A lone methionine, carried on a helix, lies in a site that also takes in a stretch of strand and a short loop. The site belongs to an EthD domain-containing protein from Pleosporales, the target for this series of nanobody variants. All the structures and binding outcomes here are computed, and none is measured.

Target sequence: MSGAQILVLYPRKDGATFNKDYYLATHMPLVKKHWEKHGLSSYKVSELNADGPYTFVVVMQFESYEGFGAAGADPGTKEIMDDVANFSSEAPVLLHGGVIGSG

Starting nanobody: AVQLQASGGGFVQPGGSLRLSCAASGFSVGNAAIGWFRQAPGKEREFVSAIAIIGDITYYADSVKGRFTISRDNSKNTVYLQMNSLRAEDTATYYCAATLRLFLDKPEYYDYWGQGTQVTVSS

Residues are numbered sequentially along each chain, not by an antibody scheme. Each step makes its substitutions in the parent, the best design so far.

## Step 1: I54Y+G55S+F103I

What happens to binding with I54Y+G55S+F103I? It is predicted to fall sharply, so the parent stays. The binder's Ile54, in CDR2, rests against target Phe68, Gly72 and Leu94, with Gly55 grazing the helix, while Phe103 in CDR3 covers target Val84 and Ala91. Larger side chains may crowd the helix, but the variant cannot be placed reliably enough to tell.

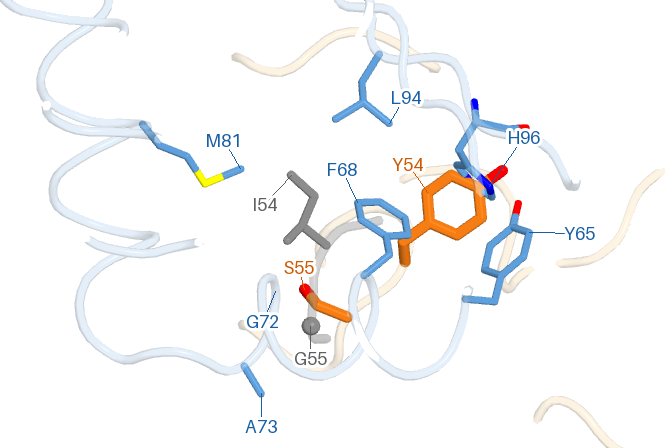
I54Y+G55S laid onto the parent's pose near target Phe68, Gly72 and Ala73, with old side chains gray, new ones orange and target residues blue. Each close-up shows one of several predicted models, with close polar atoms joined by dashes; some don't hold up in repeat predictions, and the text doesn't count them.

## Step 2: I54P+L100T+F103N

Would I54P+L100T+F103N tighten or loosen the grip? Loosen it, the prediction says, and the parent stands. The binder's Leu100 makes a backbone hydrogen bond with target Leu94, as paired strands do. The variant's position is uncertain, but proline at 54 and polar residues at 100 and 103 plausibly give up useful hydrophobic surface.

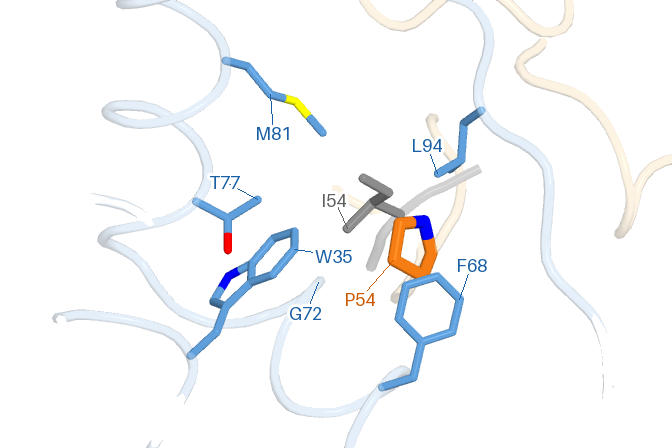
I54P beside target Phe68, Gly72 and Leu94.

## Step 3: I53Y+I54Y+I57L

Is the binder weaker or stronger with I53Y+I54Y+I57L? Weaker, as modelled, so nothing carries forward. The parent's Ile53 and Ile54 share target Leu94, and its Ile57 meets target Thr77. Adjacent tyrosines may be too bulky here, though no dependable structure confirms it.

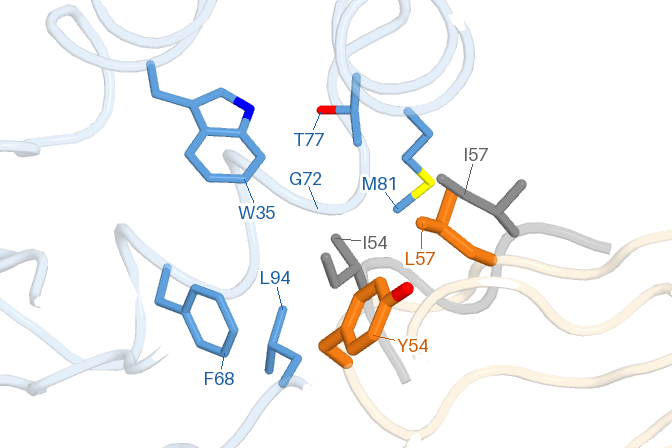
I54Y+I57L near target Phe68, Thr77 and Met81.

## Step 4: I34T+F103G+Y109W

Does I34T+F103G+Y109W give better affinity than the parent has? Yes, far better predicted affinity, and this becomes the parent. The binder's Trp109 lies on target Ala91 as tyrosine did, with a broader ring. Its Gly103 gives up target Val84 and only brushes Ala91, while position 34, in CDR1, makes no lasting contact before or after.

CDR2 changes too. Binder Ala52 gains target Met81, binder Ile57 reaches target Lys78, and binder Tyr59 hydrogen-bonds to target Asp82, although binder Ile54 leaves target Leu94. The nanobody may be settling better against the helix, but no single substitution can claim the credit.

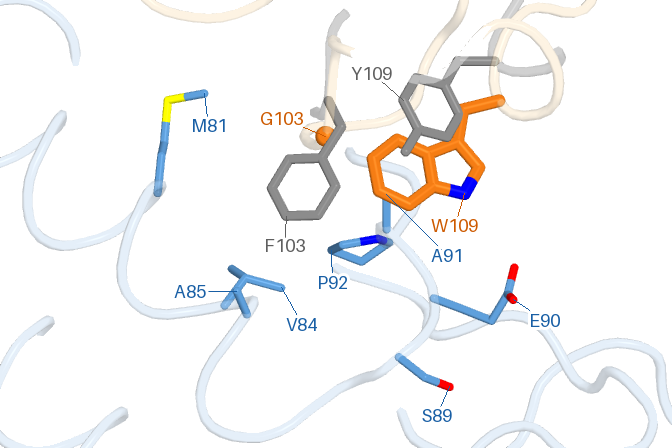
F103G+Y109W near target Val84, Glu90 and Ala91.

## Step 5: A52L+Y59K+W109L

Does A52L+Y59K+W109L damage binding? It does, badly, in the prediction, and the parent is kept. The variant has no trustworthy pose, so the old contacts are the only guide. Leucine may not fit where binder Ala52 meets target Met81, and it offers target Ala91 less surface than tryptophan. Lysine replaces binder Tyr59, which lay against target Lys78 and Met81 while bonding to Asp82.

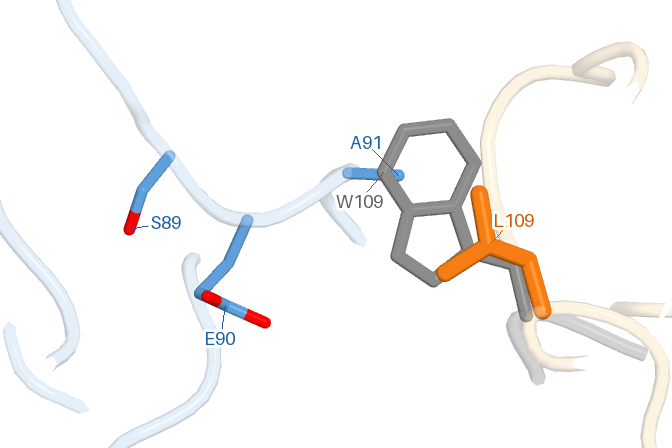
W109L beside target Ser89, Glu90 and Ala91.

## Step 6: I53V+R101P+G103N

How does binding respond to I53V+R101P+G103N? Computed binding drops steeply, with no clear docking position, and the variant is set aside. The parent's Arg101 forms a salt bridge with target Glu90, bonds to the backbone of Ala91 and leans on Pro92. Proline cannot supply those polar contacts and may distort CDR3. Valine also shortens the binder's reach toward target Leu94, and the effect of Asn103 is unclear.

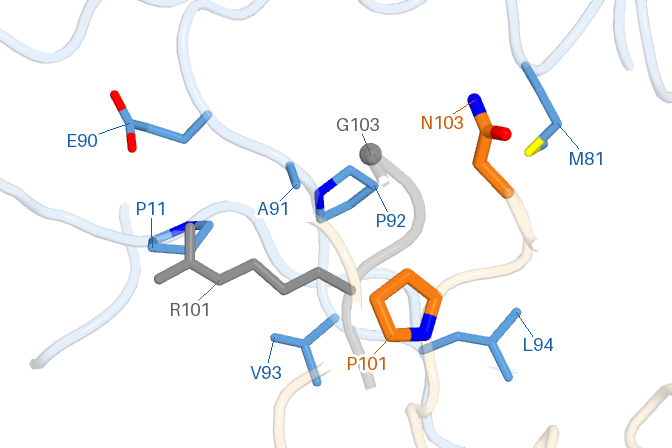
R101P+G103N along target Glu90, Ala91 and Pro92.

## Step 7: I54L+G103K+D105K

Will I54L+G103K+D105K tighten the hold or loosen it? It is predicted to tighten it, and all three substitutions carry forward. Where glycine hardly made contact, binder Lys103 lies across target Val84, Ala91 and Pro92 and hydrogen-bonds to the backbone of Ser88 and Ser89. A greasy stem with a polar tip suits that mixed surface.

Binder Leu54 adds target Leu94 to its contacts, and binder Leu102 gains target Val8, though the salt bridge to target Glu90 goes. Position 105 has no steady contact either way.

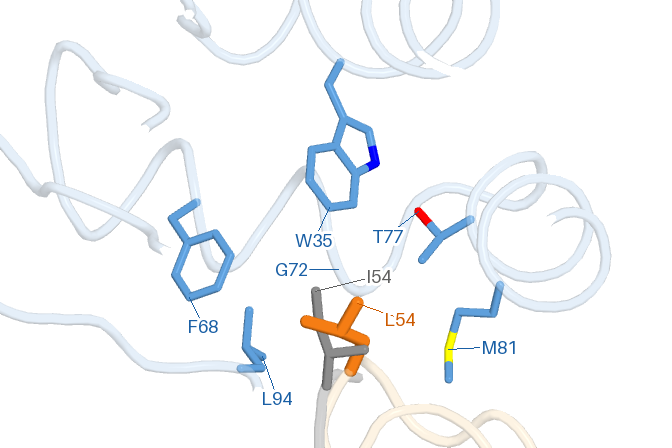
I54L among target Trp35, Phe68, Met81 and Leu94.

## Step 8: T58E+Y59D+L102V

Weaker or stronger with T58E+Y59D+L102V? Much weaker in the model, which finds no convincing pose, so the parent remains. Binder Leu102 nestles among target Val8, Met81, Pro92 and Leu94, a space valine may underfill. Binder Thr58 only skims target Lys78, but acids at 58 and 59 could repel target Asp82, the tyrosine's former partner.

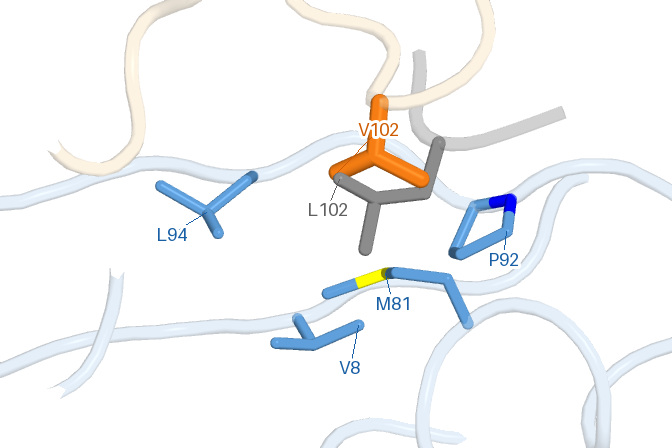
L102V among target Val8, Met81, Pro92 and Leu94.

## Step 9: T34I+L54I+K103R

Does T34I+L54I+K103R improve on the parent's affinity? Yes, predicted affinity is better, making this the new parent. Binder Arg103 keeps the backbone bonds to target Ser88 and Ser89, still covers Val84 and Ala91, and trades Pro92 for Ala85. Its broad hydrogen-bonding tip may suit this loop better than lysine's. However, binder positions 34 and 54 also return to isoleucine, the first without steady contact and the second losing target Phe68 and Leu94, so arginine's share is uncertain.

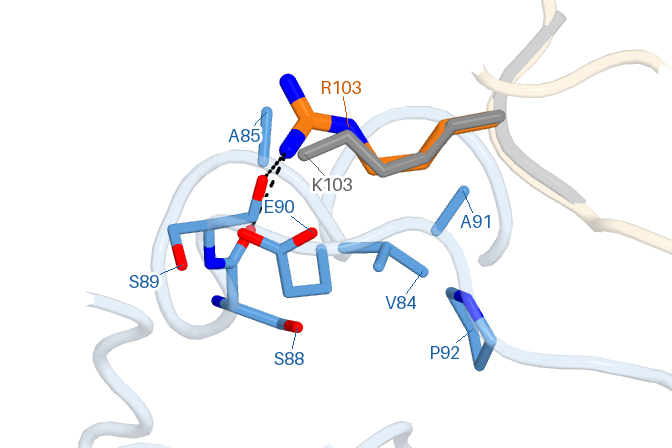
K103R beside target Val84, Ala85, Ser88 and Ser89.

## Step 10: Y59H+L100K+R101W

Is Y59H+L100K+R101W harmful to binding? It is: modelled binding suffers heavily, and the parent stays. With the variant's placement unresolved, the reasons are guesses. Lysine puts a charge where binder Leu100 touches target Val93, tryptophan may spoil binder Arg101's bond to target Ala91, and histidine may fall short of target Asp82.

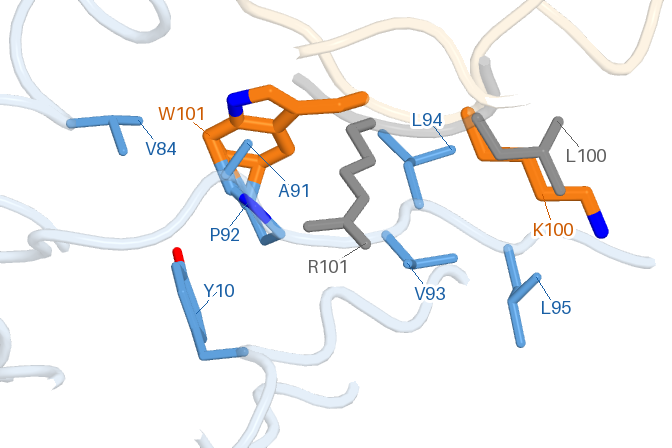
L100K+R101W along target Ala91, Pro92, Val93 and Leu94.

## Step 11: I53L+I57A+W109V

What does I53L+I57A+W109V do to binding? Predicted binding decreases greatly, and the variant is dropped without a reliable pose. Binder Ile57 lies on target Thr77 and Lys78, and binder Trp109 on target Ala91, so shrinking both probably strips packing from helix and loop at once. Leucine at 53 also changes the shape offered to target Leu94.

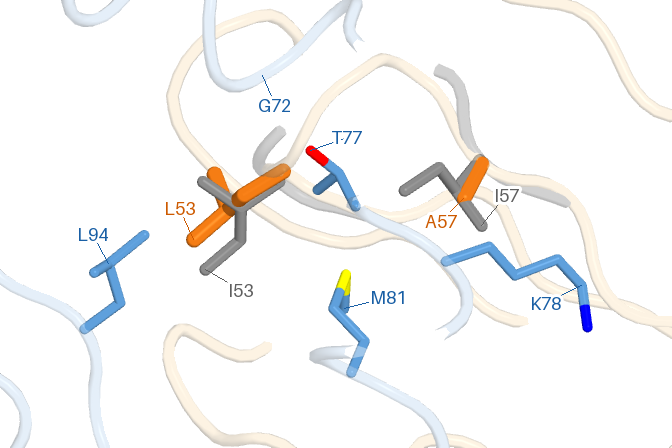
I53L+I57A laid onto the parent's pose near target Thr77, Lys78 and Leu94.

## Step 12: G55S+I57L+L100I

Would G55S+I57L+L100I make the grip tighter or looser? Looser, by prediction, so the parent holds. Binder Ile100 keeps leucine's contacts with target Val93 and Leu94, and binder Ser55 now presses on target Gly72. Position 57 trades target Thr77 for Met81, while binder Ala52 and Ile54 both lose that methionine. The cost may therefore lie in CDR2's rearranged packing.

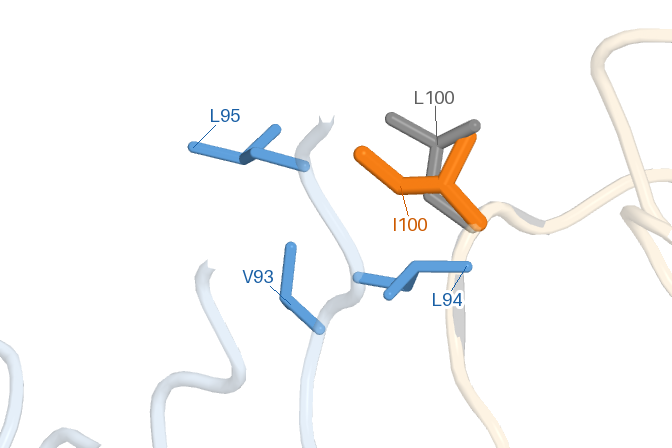
L100I beside target Val93, Leu94 and Leu95.

## Step 13: A52P+I53L+R103L

Does A52P+I53L+R103L leave the binder stronger or weaker? Far weaker, as computed, and it is not kept. Binder Leu103 still covers target Val84 and Ala91, but its side chain cannot hydrogen-bond to the loop. Binder Leu53 retains target Leu94, yet Pro52 makes no steady contact, and CDR2 loses further contacts with target Thr77, Met81 and Asp82. Both binder loops appear to pay.

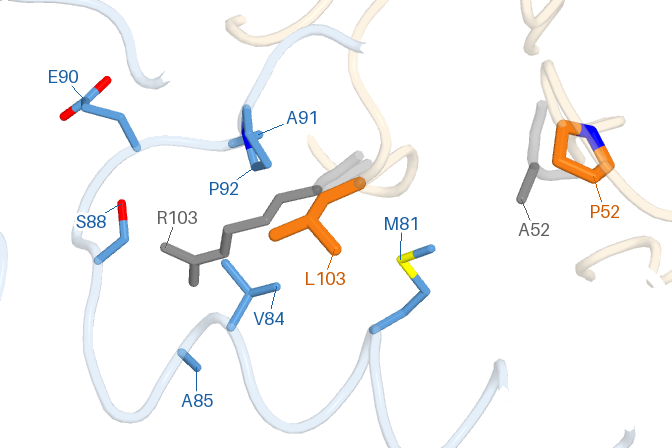
A52P+R103L near target Met81, Val84 and Ala91.

## Step 14: I54L+R103F+W109Y

Does I54L+R103F+W109Y beat the parent's affinity? No, expected affinity is much poorer, and the parent continues. Binder Phe103 touches target Val84, Ala85, Glu90 and Ala91 but lacks arginine's backbone bonds, and Tyr109 offers a smaller ring to target Ala91. Binder Arg101 loses its hydrogen bond, and Leu102 slips off target Val8 and Met81. This loosening of CDR3 seems to outweigh binder Leu54 reaching target Phe68 and Leu94.

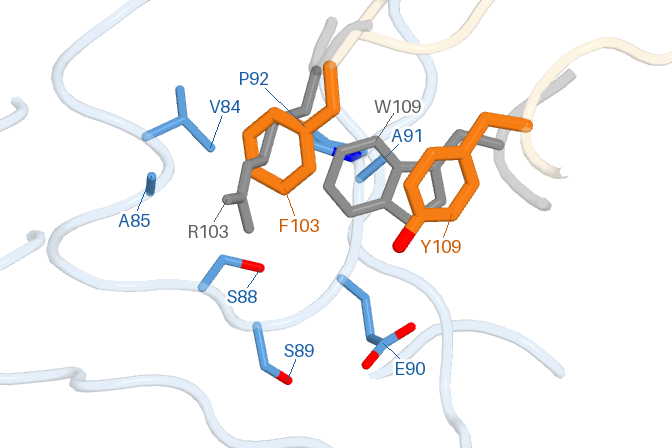
R103F+W109Y around target Val84, Ser88, Ser89 and Ala91.

## Step 15: I34V+I54L+R103K

Does I34V+I54L+R103K hurt binding? It does in the prediction, leaving the parent in place. Binder Lys103 keeps the loop hydrogen bonds but swaps target Ala85 for Pro92. Binder Leu54 adds target Phe68 and Leu94, binder Leu102 loses target Met81, and position 34 still has no steady contact. These contacts do not clearly explain the result, though it agrees with step 9: isoleucines at 34 and 54 with arginine at 103 fare better as a set.

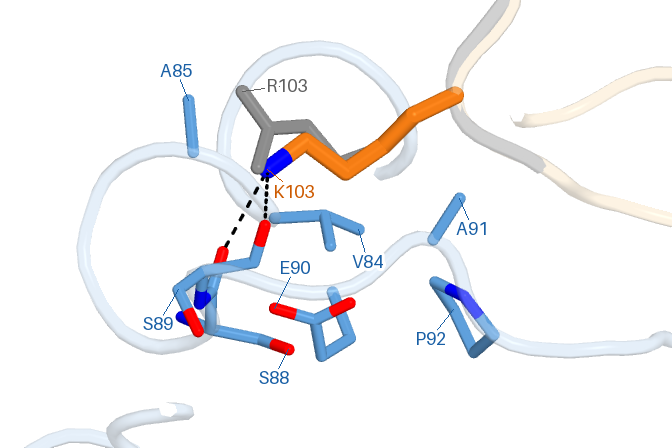
R103K beside target Ala85, Ser88, Ser89 and Pro92.

## Step 16: L100W+R101L+R103G

Where does binding go with L100W+R101L+R103G? Far down, according to the model, so the parent is retained. No credible complex emerges, but removing both arginines would forfeit their bonds to the backbone of target Ser88, Ser89 and Ala91, and tryptophan may crowd target Val93. Glycine at 103 was part of the gain in step 4, so its effect must be read against what it replaces and accompanies.

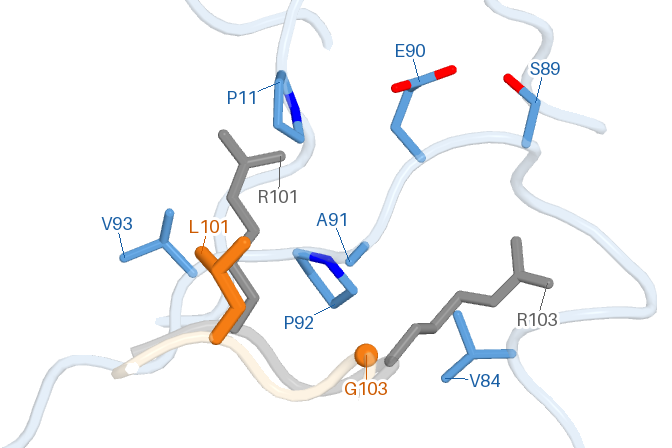
R101L+R103G near target Val84, Ser89, Ala91 and Pro92.

## What the target asks of a binder

The best design is the one from step 9, predicted to bind far better than the start and differing from it by F103R+D105K+Y109W.

Final nanobody: AVQLQASGGGFVQPGGSLRLSCAASGFSVGNAAIGWFRQAPGKEREFVSAIAIIGDITYYADSVKGRFTISRDNSKNTVYLQMNSLRAEDTATYYCAATLRLRLKKPEWYDYWGQGTQVTVSS

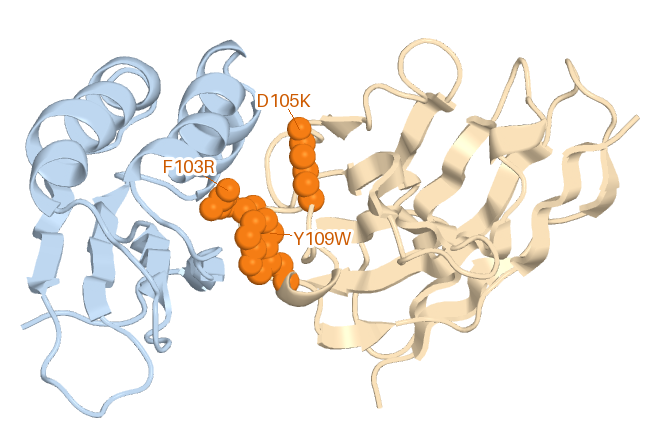
The whole final complex, with the target pale blue, the binder pale orange and side chains that differ from the start as orange spheres.

The predictions favor a CDR3 that pairs with the target's backbone, binder Leu100 with target Leu94 and binder Leu102 with target Pro92, while the side chain at 102 fills the hydrophobic patch by target Val8 and Met81. They favor long hydrogen-bond donors at 101 and 103, arginines in the best design, to engage the backbone of the target's loop, and tryptophan at 109 over target Ala91. Binder Lys105 has no demonstrated role.

In CDR2, they favor a small Ala52 against target Met81, isoleucines at 53, 54 and 57 for compact hydrophobic packing, and Tyr59 bonding to target Asp82.

Variants fare worse in the predictions when they include aromatic bulk at 53 or 54, proline at a contact position, a replacement for Tyr59 or Arg101, or a smaller side chain at 57, 102 or 109. Because substitutions always come in groups, these are patterns to avoid rather than proven effects of single residues.